A histidine flanked by prolines marks the binding site on the target, a bacterial DUF4926 domain-containing protein. It lies in an acidic loop, beside strands rich in valine and isoleucine. The binder is a nanobody, and each variant of it is compared with the template, the best design so far. All structures and binding effects here are predictions, not experimental findings.

Target sequence: MLELYQRVSLNRDFPEHNLKKGDIATLVDLVPHPTDGEDGYVLEVFNAIGESINVIIVPLSTVKPLKPDEILSVRSLIEVKS

Starting nanobody: EVQLVESGGGLVKPGGSLRLSCAASGFAVSDVLMAWFRQAPGKEREFVSAILRWGNTLGADSVKGRFTISRDNAKNSLYLQMNSLRAEDTAVYYCAASGIPVGLEWEDYWGQGTLVTVSS

The predicted pose of the binder on its target:
């Protein structure tokens, strides 16, 4: 059960938002689908220093809660040459 | 038909103020996530502010306290009041609507953008 203002992670990539599986966001709203589609979570995305950088809507199934046995890591938002 | 049309951009001196407008058609602004984004030359598009369906507002830290998002449901319009403008606020500002259901999917729509230039 996900609650508002809980931190969550993405369980797949969203290239249209420049986000990847495992990225962290804060759940800020639930939007019911008006017909037969999957409901949506509104997520606020923060960068590593806590600045808000995006607000998006994604299907409920693409979001999972953070767990106590997980540790966060850092990735660049900008393409990294390697 | 969904359309978003921004207006109100222009040239303003540092410390000045400007109010952007976004006229929406094809949906009610109160039913979706409405937001402002901006893109400065040579930079990626950046989140500015959003207003949730319930009226709660969110804002990027770089603009908090200076920019205020609002909407007028009767005029079906979104606004951005920009105060204490700085050179780094120079960008094309875009109105966006997220969470418009199309069939079984969620769709995002964007306006054409309005240019704001903050310069002496």
């Amino acid at each position: 059960m996900l609650e508002l203002y809980q931190r969550v992670s993405l369980n797949r990539d969203f290239p249209e938002h420049n986000l990847k599986k495992g990225d962290i966001a804060t759940l800020v709203d639930l939007v019911p689908h008006p017909t037969d589609g999957e409901d949506g979570y509104v997520l606020e995305v923060f960068n590593a220093i806590g600045e808000s950088i995006n607000v998006i809507i994604v299907p409920l199934s693409t979001v999972k809660p953070l767990k106590p046995d997980e540790i966060l890591s850092v990735r660049s938002l900008i393409e990294v040459k390697s | 038909e969904v359309q978003l049309v921004e207006s109100g951009g222009g040239l303003v001196k540092p410390g000045g103020s400007l109010r952007l407008s976004c006229a929406a058609s094809g949906f009610a602004v109160s039913d979706v996530l409405m937001a402002w984004f901006r893109q400065a030359p040579g930079k990626e598009r950046e989140f500015v502010s959003a207003i949730l369906r319930w009226g709660n507002t969110l804002g990027a830290d770089s603009v908090k306290g200076r920019f205020t998002i609002s909407r007028d449901n009767a005029k079906n319009s979104l606004y951005l009041q920009m105060n204490s403008l700085r050179a780094e606020d120079t960008a094309v500002y875009y109105c966006a609507a997220s969470g418009i259901p199309v069939g079984l999917e969620w769709e995002d729509y964007w306006g054409q953008g309005t240019l704001v230039t903050v310069s002496s």

Numbering is sequential along each chain and follows no antibody scheme.

## Variant 1: G103H and W106T

In the binder's CDR3, G103 grazes target H33 and T35, while W106 rests against target V31, P32, H33, D39 and G40 and hydrogen-bonds to the E38 backbone. Under G103H and W106T, predicted affinity goes down. No reliable pose emerges. Losing the broad indole ring or crowding the glycine position could each be responsible.

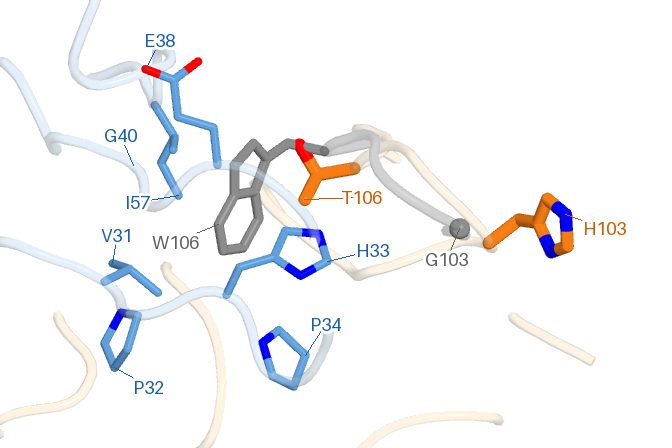
G103H and W106T laid onto the template's pose near target V31, H33 and E38, with old side chains gray, new ones orange and target residues blue. Throughout, dashed lines are the polar contacts of just the one model drawn; only those that persist from model to model count as bonds in the text.

## Variant 2: S98L

S98 in CDR3 just reaches target I57. If S98L is made, the binder is predicted to bind far better, and this variant becomes the template. Leucine lightly touches target V55 and I57, while binder R53 gains a salt bridge to target D29 and binder L33 leaves target I57. A nonpolar side chain probably suits this hydrophobic strand, although such light contacts hardly explain so large a gain.

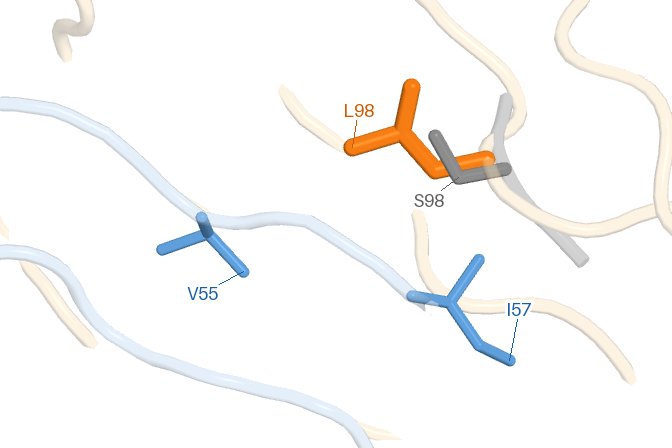
S98L beside target V55 and I57.

## Variant 3: L52Y

L52 in CDR2 brushes target V28, D29 and V42. The modelled interaction of the L52Y variant loses much strength against the template. Tyrosine does settle against target V28, but its large, rigid ring may fit poorly here.

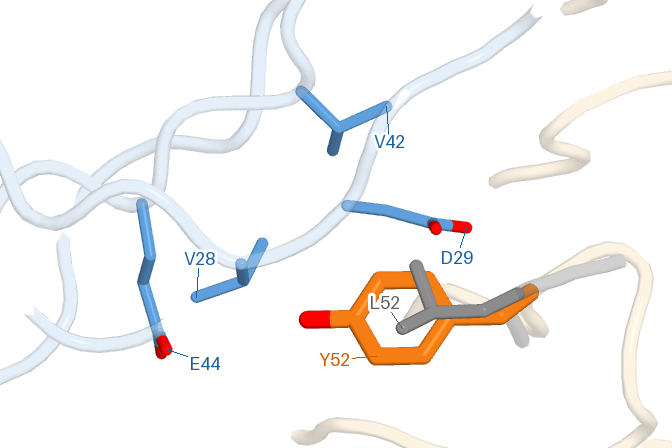
L52Y with target V28, D29, V42 and E44.

## Variant 4: P101A

P101 in CDR3 lies against target H33 and P34. Under P101A, predicted affinity holds about steady, and the template keeps proline. Alanine touches the same residues, suggesting that a small side chain suffices.

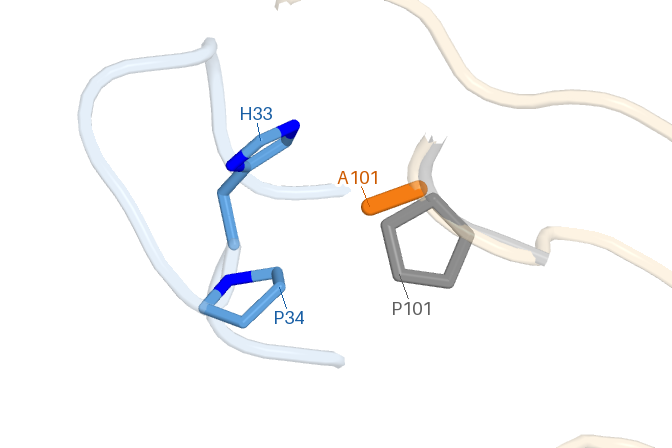
P101A next to target H33 and P34.

## Variant 5: A50M

A50 in CDR2 makes marginal contact with target V55. If A50M is made, the binder is expected to bind far worse. The variant cannot be placed with confidence, perhaps because methionine needs more room than this position offers.

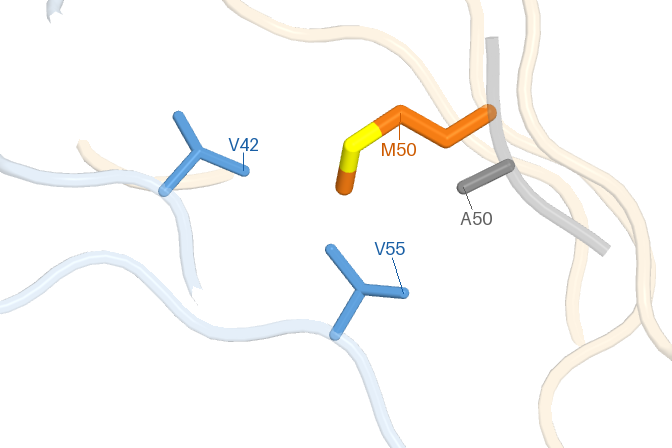
A50M near target V42 and V55.

## Variant 6: R53K and W106H

R53 in CDR2 pairs with target D29, hydrogen-bonds to the L30 backbone and touches V31. Binder W106 meets the target's acidic loop, V31 and I57. With R53K and W106H, the computed interaction loses much strength, and the pose is uncertain. Histidine would cover less of the loop than tryptophan, but its effect cannot be separated from the lysine's.

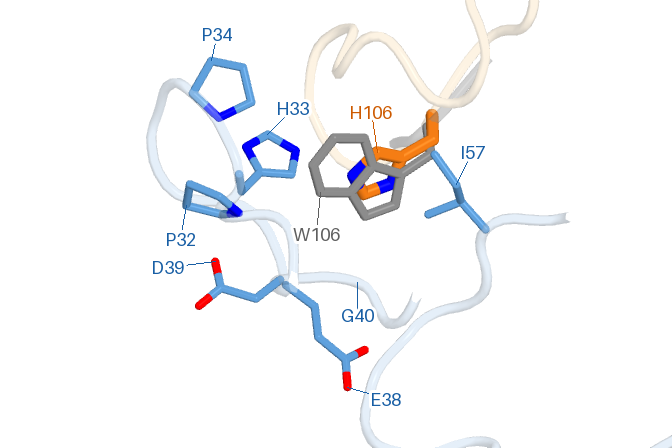
W106H among target P32, H33, E38 and I57.

## Variant 7: R53T

Here binder R53, with its contacts to target D29, L30 and V31, is replaced alone. Under R53T, predicted affinity holds roughly steady, and the template is unchanged. Threonine only grazes target D29, so the arginine's salt bridge and hydrogen bond seem to add little overall, possibly because forming them costs interactions with water.

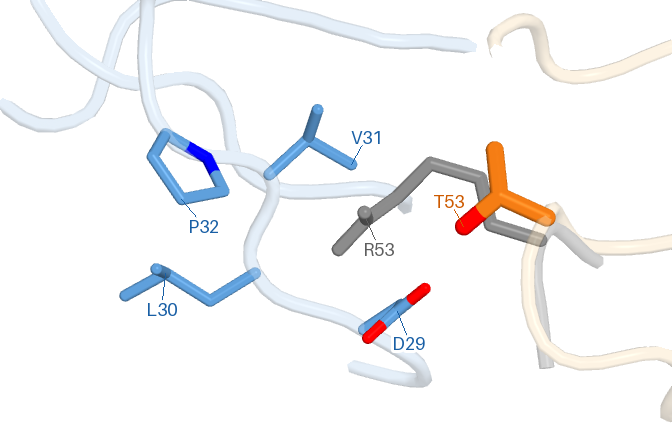
R53T facing target D29, L30, V31 and P32.

## Variant 8: L52R and W106R

Binder L52 skims target V28, D29 and V42, and binder W106 lies along the acidic loop. If L52R and W106R are made, the binder is predicted to bind far worse. No dependable pose results. Nearby acidic residues apparently do not compensate for exchanging both hydrophobic side chains for charged ones.

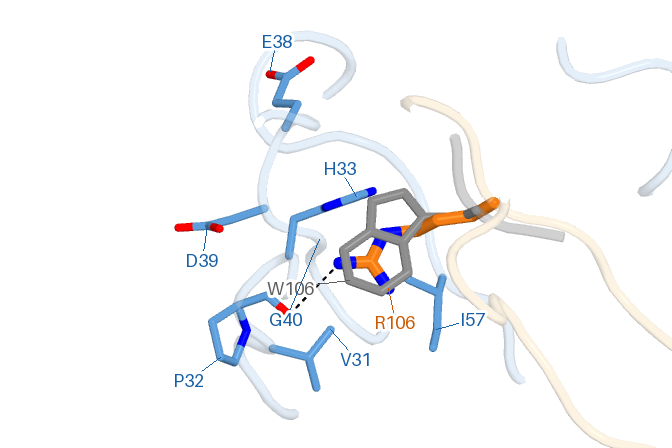
W106R with target V31, H33, E38 and D39.

## Variant 9: L33I and R53K

L33 in CDR1 sits against target V42 and V55, while binder R53 engages target D29, L30 and V31. The modelled interaction of the L33I and R53K variant loses strength against the template. Isoleucine contacts target V42 and I57, and lysine finds no lasting partner. Either replacement may carry the cost.

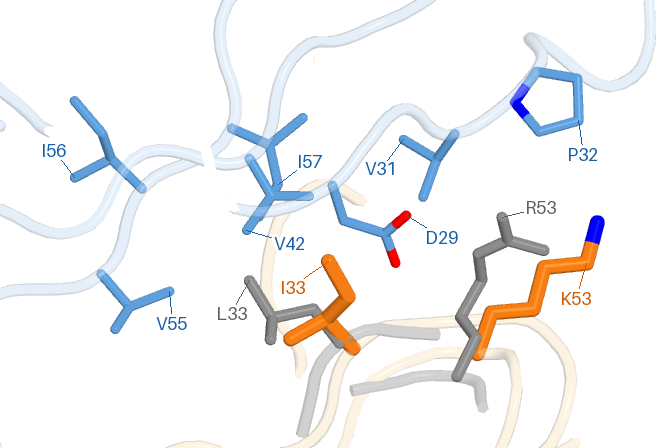
L33I and R53K near target D29, V31, V42, V55 and I57.

## Variant 10: R53K and G103I

Binder R53 again starts against target D29, L30 and V31, and the backbone of binder G103 hydrogen-bonds to target H33. Under R53K and G103I, predicted affinity goes down sharply, leaving no trustworthy pose. A branched residue may distort a loop shape that glycine allows, though the lysine could contribute too.

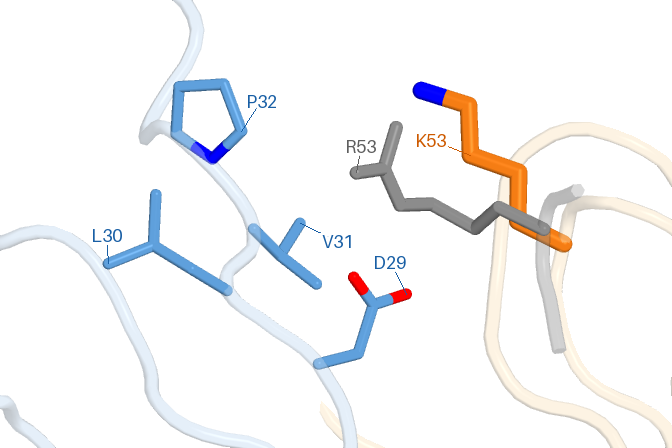
R53K alongside target D29, L30, V31 and P32.

## Variant 11: L33V

Binder L33, which touches target V42 and V55, is now shortened. If L33V is made, the binder is expected to bind better, and the replacement is carried forward. Valine meets target V42 and I57, binder L52 closes on target V28, and binder L58 leaves target V55. Isoleucine reaches the same partners in variant 9, so valine's advantage may lie in a smaller size that lets the surfaces settle together.

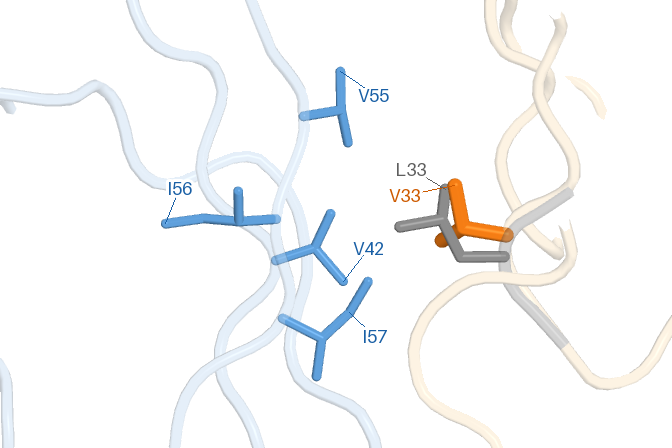
L33V with target V42, V55, I56 and I57.

## Variant 12: D108N

D108 in CDR3 lies just within reach of H17, in a target helix. The computed interaction of the D108N variant loses strength against the template. Asparagine keeps the same faint contact, so the contacts do not explain the loss, although the negative charge may matter.

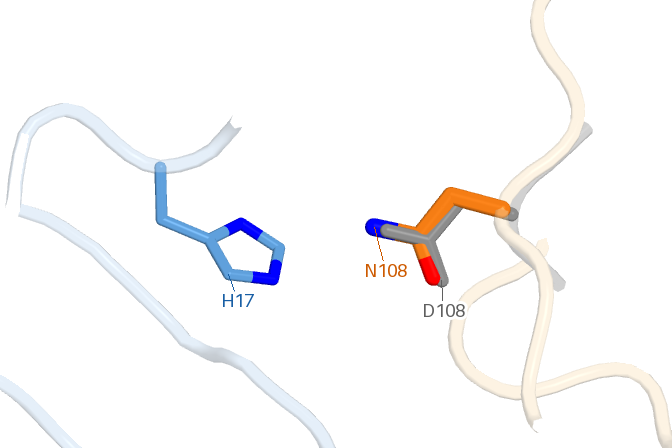
D108N beside target H17.

## Variant 13: V33A and L98V

Binder V33 rests on target V42 and I57, and binder L98 on target V55 and I57. Under V33A and L98V, predicted affinity goes up, and both replacements enter the template. Alanine only brushes target V42, while the new valine lies against target I56 and I57. Trimming side chains that share a patch may ease crowding, but neither can be credited alone.

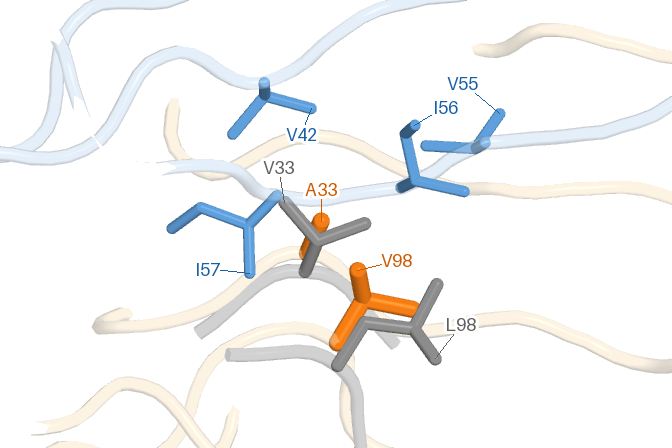
V33A and L98V facing target V42, V55, I56 and I57.

## Variant 14: P101W

Binder P101 still contacts target H33 and P34. If P101W is made, the binder is predicted to bind far worse. Tryptophan keeps those partners, but binder G103 loses its hydrogen bond to target H33, binder L104 leaves target D36, and binder R53 leaves target V31. The bulky ring probably pushes the loops apart.

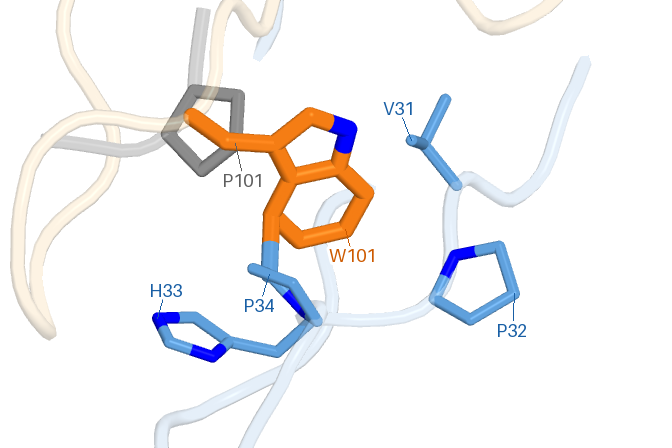
P101W near target V31, P32, H33 and P34.

## Variant 15: A50W and R53E

Binder A50 grazes target V55, and binder R53 retains its contacts with target D29, L30 and V31. With A50W and R53E, the modelled interaction loses much strength. Tryptophan reaches target V28, E44 and V55, while glutamate touches target V31 and brings its negative charge close to D29. Repulsion, crowding or both may outweigh the added packing.

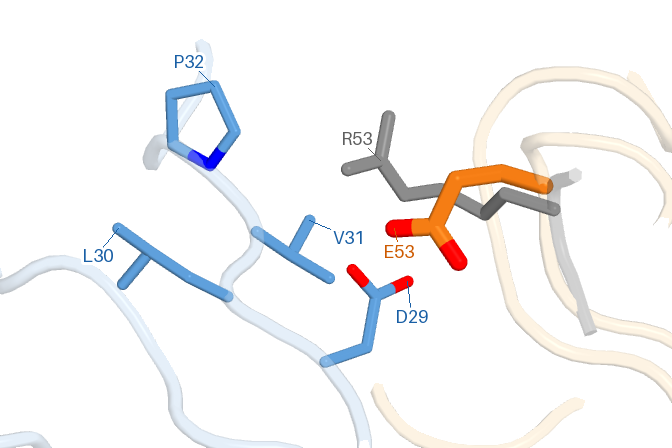
R53E with target D29, L30, V31 and P32.

## Variant 16: V98T

Binder V98 lies against target I56 and I57. Under V98T, predicted affinity goes down, so valine stays. Threonine has nearly the same shape and keeps both partners, which suggests a penalty for placing a hydroxyl against nonpolar side chains.

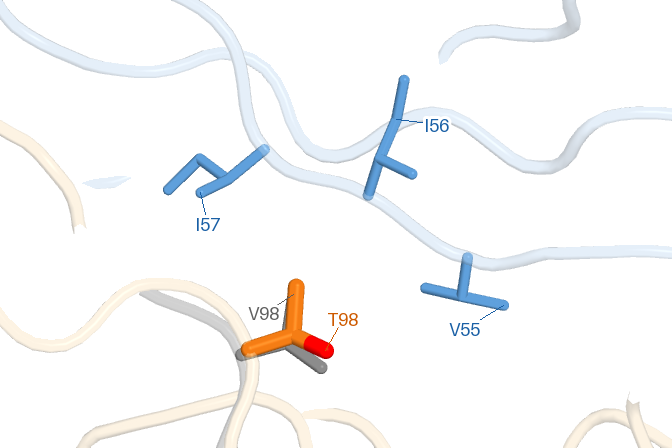
V98T beside target V55, I56 and I57.

## What the target asks of a binder

The best design is variant 13, which carries L33A and S98V relative to the start and is predicted to bind far better, with a confidently modelled interface.

Final sequence: EVQLVESGGGLVKPGGSLRLSCAASGFAVSDVAMAWFRQAPGKEREFVSAILRWGNTLGADSVKGRFTISRDNAKNSLYLQMNSLRAEDTAVYYCAAVGIPVGLEWEDYWGQGTLVTVSS

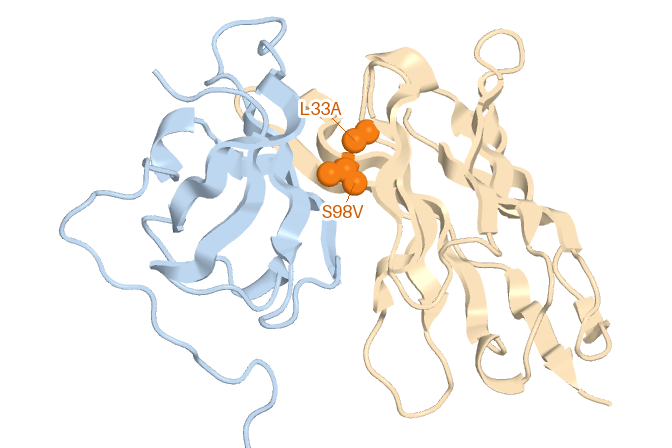
The final complex, with the target pale blue, the binder pale orange and side chains that differ from the start as orange spheres.

The predictions favor compact, nonpolar side chains against the target's strands: valine or leucine at binder position 98 and a small residue at 33, with A33 and V98 the best pairing tried. Binder A50 and L52 fare best unchanged. Framework F47 covers target S52 through V55, although no variant tests it.

Along the target's acidic loop, the favored CDR3 keeps the broad ring of W106, glycine at 103, and proline or alanine at 101. The evidence for W106 and G103 comes only from paired replacements. Near target H17, binder D108 is preferred to asparagine, while binder position 53 accepts arginine or threonine.

The predictions disfavor extra bulk at binder positions 50, 52 and 101, and a hydroxyl at 98. Lysine and glutamate at 53 appear only in poorer variants, always with another replacement. On this surface, a close fit seems to matter more than added contacts.